# Fitting a nanobody to a PqqD family protein

The target, a PqqD family protein from Pseudooceanicola, posed a problem of mixed chemistry. Its largely helical site placed hydrophobic side chains, which favor burial, beside charged and polar groups, which need partners when water is displaced. A nanobody had to accommodate both.

Target sequence: MPYARSVAGYDLEAHSGGLILRARSGSTEHRLDRVSGLVYTFCDGRTSNCEIAGYLAMILGDAAPGPREMDRIITRLSLLGLVEVQPSASAA

Starting nanobody: QVQLVESGGGLVQPGGSLRLSCAASRSLFVFVRMGWYRQAPGKERESVASHLILDRTRYADSVKGRFTISRDNAKNTVYLQMNSLKPEDTAVYYCTTLDEETLEESWGQGTQVTVSS

Computed backbone of the complex, before any changes:
């Protein structure tokens, strides 16, 4: 299963149940809803996307993203430059 | 609002041990992540150890086998057992938590660990 690892250089702020990510250099800001924010917080390069889905199922119950929605969330985070997707776990 | 109080830091000889404690003002079950970061002078903060849900733990490669994160849910306290300490472990150690519902990250004020030869 693929892995995602968060990209360094952002300050995180909780807002309205989600996250705001502000780049430390420049003025870039990204806003994530609670589900995307939870996914982002588990993206450590060492927790597979499948394991993250399991955690969200525990936290959110029936509101948890299904496999297709999970893939869409990871893809969007990657396109925004917030995570790097990897085929295997990071060493660290 | 979560308050985190760290204790257990100090001066220790290389090869020694310390146990850091972090008492939280709320039940530990409200956090999706709790753990320890450290920051040495002139360096970026780095994650040292994390306790995730389902009793999953993560460690920085530099501390694997020497440090152990644990918790006492009855006392709302997270621990970091640090063994075989090296001068490179000298840093301010911060307890951190992430709230499950709000995604608010909380940090303690930090506790100094100094490992001197």

All structures and binding outcomes here were computed, and none was measured. Numbering runs sequentially along each chain, without antibody conventions. Residues belong to the binder unless assigned to the target.

## Step 1: R56Y and L103T

Against the starting design, R56Y with L103T likely lost on binding. No reliable pose emerged. In CDR2, Arg56 had formed a salt bridge with target Glu51 and a hydrogen bond with target Tyr55. In CDR3, Leu103 had covered target Gly18, Leu19, Gly37 and Leu38. Tyrosine removed the charge and threonine shortened the hydrophobic reach; either could have mattered.

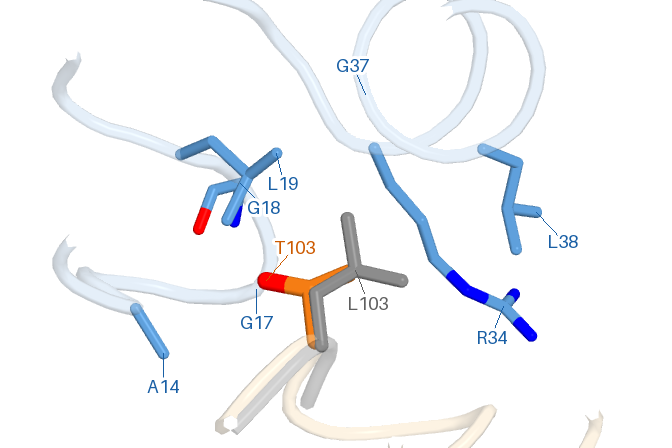
L103T, overlaid on the earlier pose near target Leu19 and Leu38, with the old side chain gray, the new orange and target residues blue. Here and below, any dashes link polar atoms that lie close in one sampled model; only those that persist from model to model count as bonds in the text.

## Step 2: E105R

The E105R variant was predicted to bind more avidly than the starting design and was kept. Neither side chain at this CDR3 position touched the target steadily, suggesting an indirect effect. Elsewhere, Arg33 gained hydrogen bonds to target Thr41 and Phe31 met target Met58, while Arg58 lost its salt bridge to target Asp44 and its packing against target Arg46.

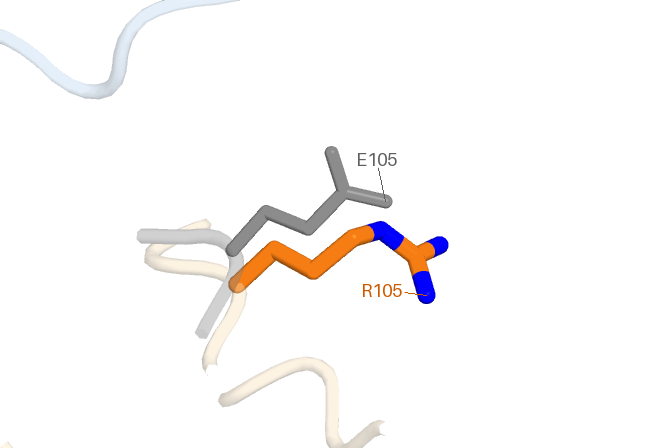
E105R, with no target residue close enough to draw.

## Step 3: I53R, L98D and T102Y

Together, I53R, L98D and T102Y produced much looser predicted binding than the best design so far, without a dependable pose. Ile53 had rested on target Tyr55 and Ile59, and Leu98 on target Thr41; Thr102 had only grazed the surface. Placing charges at two packing positions was plausibly costly.

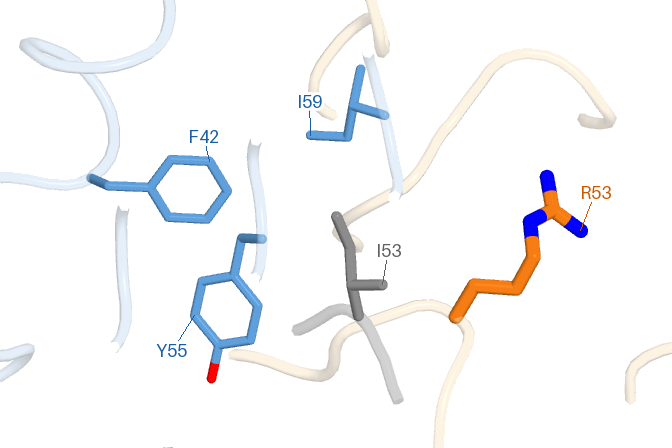
I53R, overlaid on the earlier pose near target Phe42, Tyr55 and Ile59.

## Step 4: Y59D and E101Y

Against the best design so far, Y59D with E101Y likely lost heavily, and the pose became uncertain. Tyr59 and Glu101 had hydrogen-bonded through their backbones to target Arg46 and Arg34, respectively. Such bonds can survive substitution, so these contacts did not explain the loss.

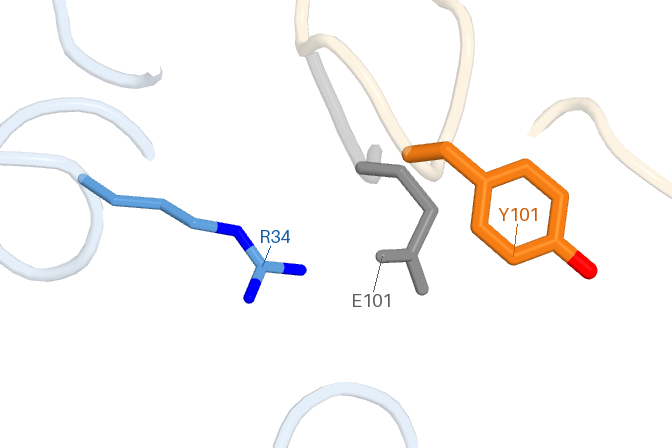
E101Y, overlaid on the earlier pose near target Arg34.

## Step 5: V32A, I53P and R56D

The variant with V32A, I53P and R56D was predicted to bind far more avidly and became the best design so far. Position 32 made no steady contact before or after. Pro53 packed against target Phe42 and Tyr55, whereas isoleucine had met target Tyr55 and Ile59. Proline's compact ring may have suited the aromatics and stiffened CDR2. Asp56 kept the hydrogen bond to target Tyr55 but replaced the salt bridge to target Glu51 with a like-charge approach. No substitution could be credited alone.

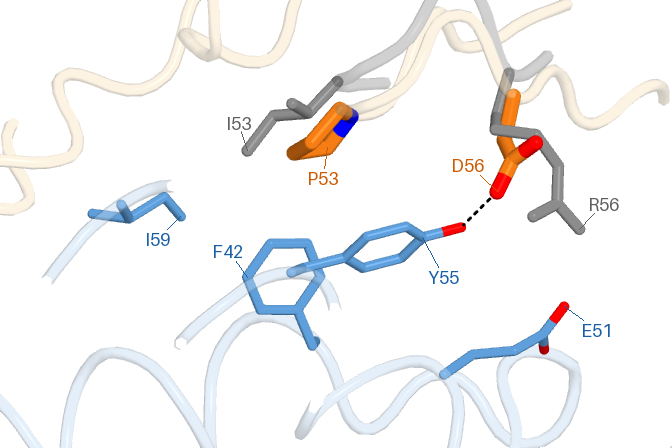
I53P and R56D with target Phe42, Glu51, Tyr55 and Ile59.

## Step 6: L54Y, R58D and L103S

Combining L54Y, R58D and L103S produced much looser predicted binding and no credible pose. Leu54 had lain against target Tyr55 and Met58. Arg58 had hydrogen-bonded to target Arg46 and Thr47 and by now paired with target Glu51, which aspartate would probably repel. Serine also removed Leu103's hydrophobic bulk.

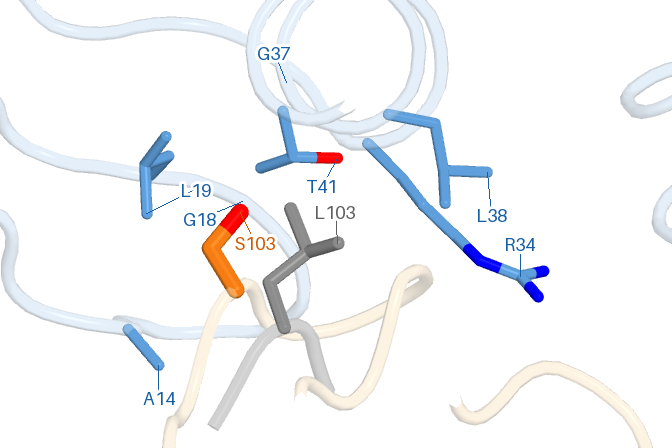
L103S, overlaid on the earlier pose near target Leu19, Gly37 and Leu38.

## Step 7: L54F, R58S and L103I

Against the best design so far, L54F, R58S and L103I likely lost by a wide margin, again without a settled pose. Positions 54 and 103 stayed hydrophobic but changed shape, while serine lacked Arg58's reach and charge. Altered packing or the missing salt bridge could have been responsible.

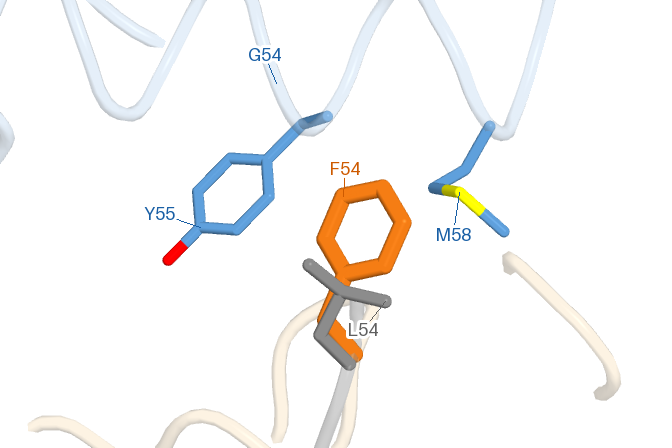
L54F, overlaid on the earlier pose near target Gly54, Tyr55 and Met58.

## Step 8: F31Q, P53F and E100L

The F31Q, P53F and E100L variant was expected to bind far less avidly and could not be placed reliably. Phe31 had touched target Met58, while Glu100 had packed against target Leu38 and Ile59 and bonded through its backbone to target Arg34. Phenylalanine may have crowded Pro53's aromatic neighbors, though this was not tested separately.

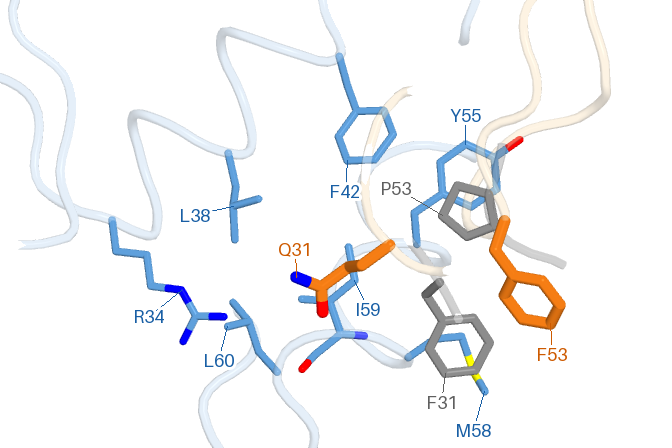
P53F and F31Q, overlaid on the earlier pose near target Phe42, Tyr55 and Met58.

## Step 9: R33V

R33V alone produced much looser predicted binding, with no trustworthy pose. In CDR1, Arg33 had hydrogen-bonded to the backbone and side chain of target Thr41 and packed against it and target Phe42. Short, nonpolar valine presumably could not replace those bonds.

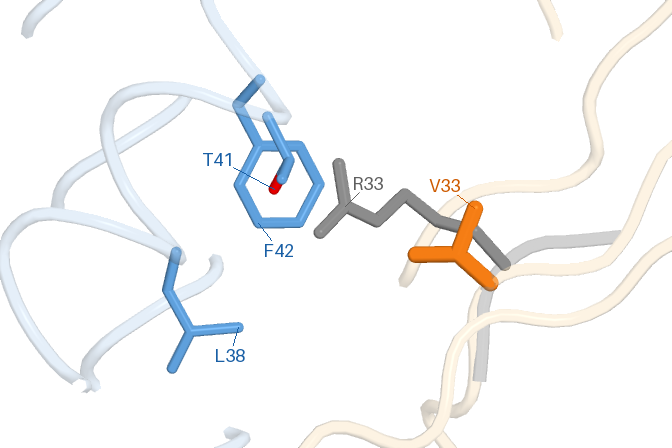
R33V with target Leu38, Thr41 and Phe42.

## Step 10: R33T and L52H

Against the best design so far, R33T with L52H likely lost heavily, leaving the pose unresolved. Threonine was polar but probably too short to reproduce Arg33's bonds. Histidine also brought polarity where Leu52 had packed against target Tyr55.

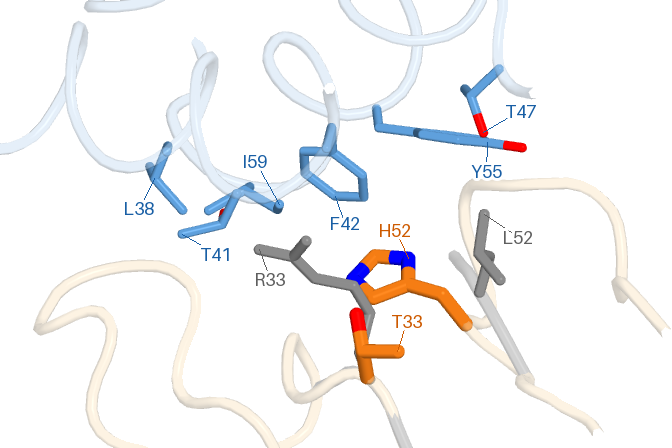
R33T and L52H, overlaid on the earlier pose near target Thr41, Phe42 and Tyr55.

## Step 11: R33K and E100S

The R33K and E100S variant was predicted to bind more avidly and was carried forward. Lys33 retained the bond to target Thr41's backbone and the contact with target Phe42, suggesting that a long, positive side chain sufficed. Ser100 kept the backbone bond to target Arg34 but gave up glutamate's packing. Phe31 and Glu104 also lost contacts, so the contacts left the gain unexplained.

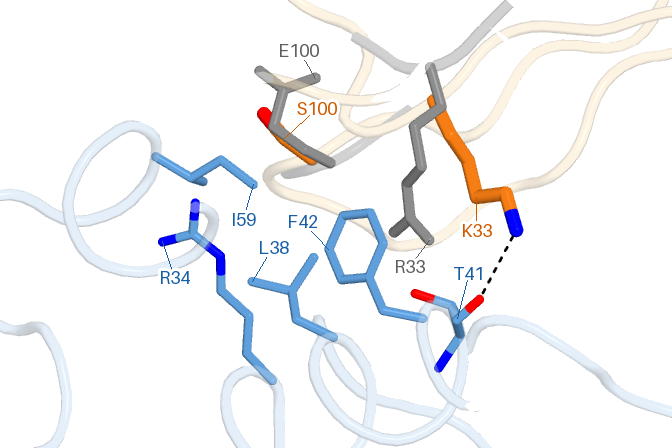
R33K and E100S with target Arg34, Leu38, Thr41 and Phe42.

## Step 12: D56Y

D56Y produced much looser predicted binding than the best design so far, and no convincing pose. Asp56 had hydrogen-bonded to and packed against target Tyr55. Although tyrosine removed the like charge near target Glu51, its rigid ring may not have fitted where flexible arginine and small aspartate had.

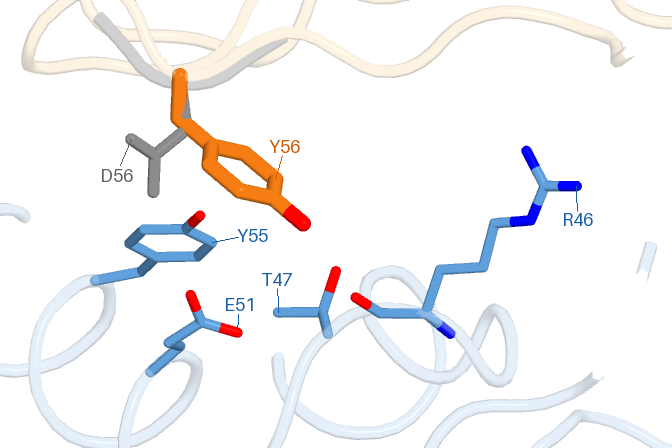
D56Y, overlaid on the earlier pose near target Glu51 and Tyr55.

## Step 13: Y59D

Against the best design so far, Y59D likely lost by a wide margin. Yet its backbone bond to target Arg46 survived, Phe29, Phe31 and Leu103 gained contacts, and Lys64 no longer sat near that like-charged arginine. The contacts offered no explanation.

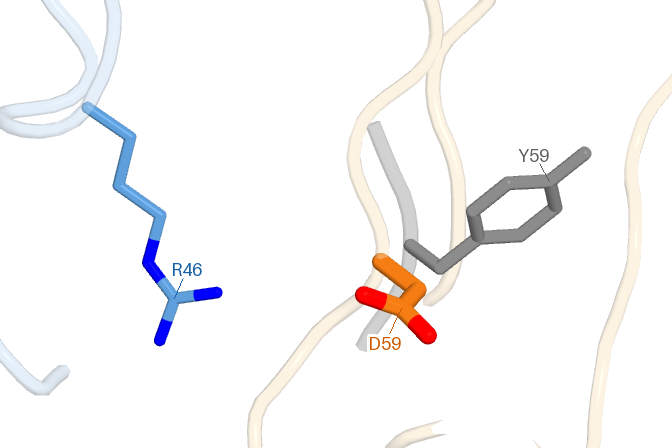
Y59D with target Arg46.

## Step 14: Y59S

The Y59S variant was expected to bind far less avidly than the best design so far. Ser59 lost the backbone bond and only brushed target Arg46 and Ala92, though Phe29 and Phe31 again gained contacts. Since both small replacements fared poorly, tyrosine's ring may have supported the nanobody's local structure.

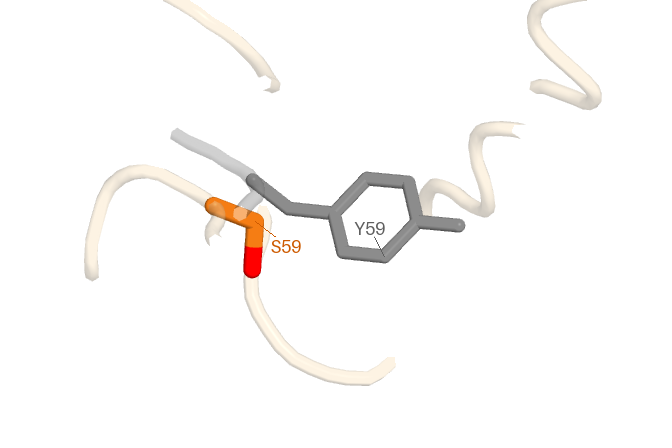
Y59S, with no target residue close enough to draw.

## Step 15: F29S, V30D and L98I

Together, F29S, V30D and L98I produced tighter predicted binding and were kept. CDR1 positions 29 and 30 had no steady contacts before or after, so making them polar perhaps reduced exposed hydrophobic surface. Ile98 packed against target Thr41, as leucine had. Lys33 shifted its packing from target Phe42 to Thr41, Leu103 reached target Arg34, and framework Asp61 hydrogen-bonded to target Ala92's backbone. Individual contributions remained unknown.

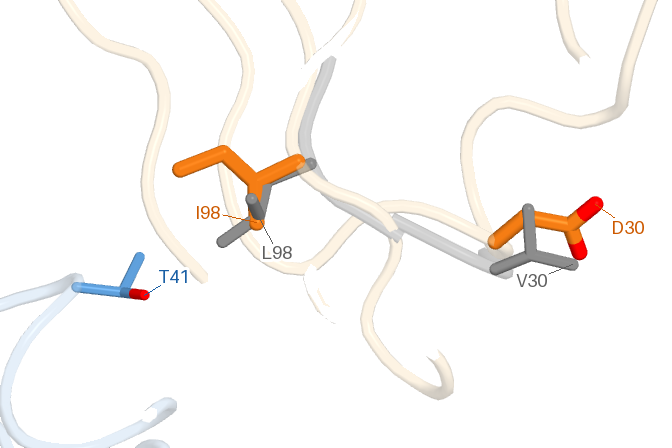
L98I and V30D with target Thr41.

## Step 16: K33R, S100F and L103Q

Against the best design so far, K33R, S100F and L103Q likely lost heavily, with no clear pose. Arginine had already been accommodated at 33, making the others likelier causes. Phenylalanine added bulk where Ser100 bonded to target Arg34, and glutamine put a polar amide on Leu103's largely hydrophobic patch.

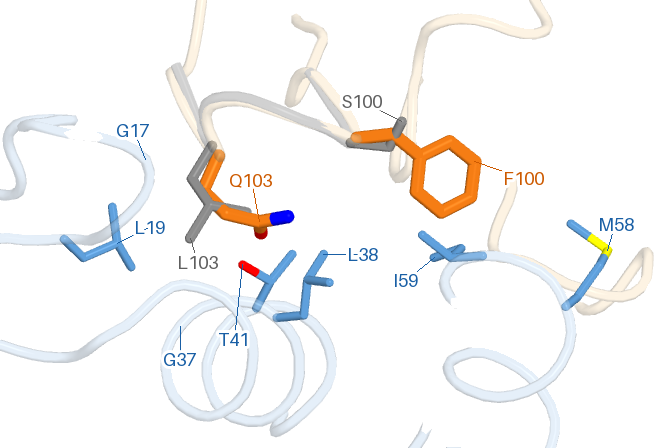
L103Q and S100F, overlaid on the earlier pose near target Leu19, Leu38 and Ile59.

## Step 17: M34T and D56S

The M34T and D56S variant was predicted to bind about as well as the best design so far and was not kept. Position 34 made no steady contact either way. Ser56 preserved both interactions with target Tyr55 and removed the like charge near target Glu51, while Lys33 lost its packing against target Thr41. A negative charge at 56 thus seemed unnecessary.

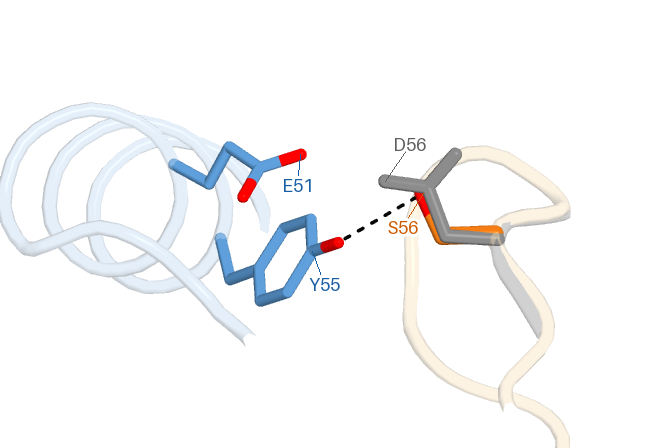
D56S with target Glu51 and Tyr55.

## What this target wants from a binder

The best design came from step 15 and carried F29S, V30D, V32A, R33K, I53P, R56D, L98I, E100S and E105R. It was predicted to bind far better than the start, with a confidently modelled interface.

Final nanobody: QVQLVESGGGLVQPGGSLRLSCAASRSLSDFAKMGWYRQAPGKERESVASHLPLDDTRYADSVKGRFTISRDNAKNTVYLQMNSLKPEDTAVYYCTTIDSETLERSWGQGTQVTVSS

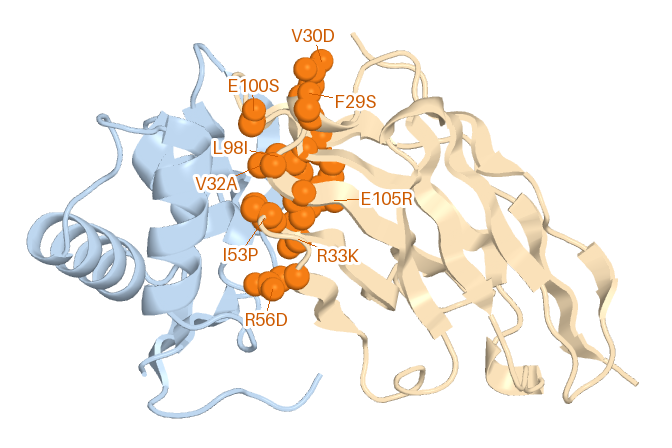
The final complex, with the target pale blue, the binder pale orange and side chains that differ from the start as orange spheres.

The predictions favored two hydrophobic patches. Leu52, Pro53 and Leu54 covered target Phe42, Tyr55 and Met58, while Leu103 covered the surface around target Leu19 and Leu38. Leucine or isoleucine at 98 packed against target Thr41.

Around these, they favored lysine or arginine at 33 to reach target Thr41, a small hydrogen-bonding residue at 56 beside target Tyr55, and Arg58 opposite target Glu51. Tyr59 and Ser100 supplied backbone bonds to target Arg46 and Arg34, and Asp61 formed a salt bridge with target Arg46.

The clearest things to avoid, each predicted to weaken binding on its own, were valine at 33, tyrosine at 56, and aspartate or serine at 59. Replacing Arg58 or adding polarity to the hydrophobic patches also looked unfavorable, though those changes were only tried alongside others.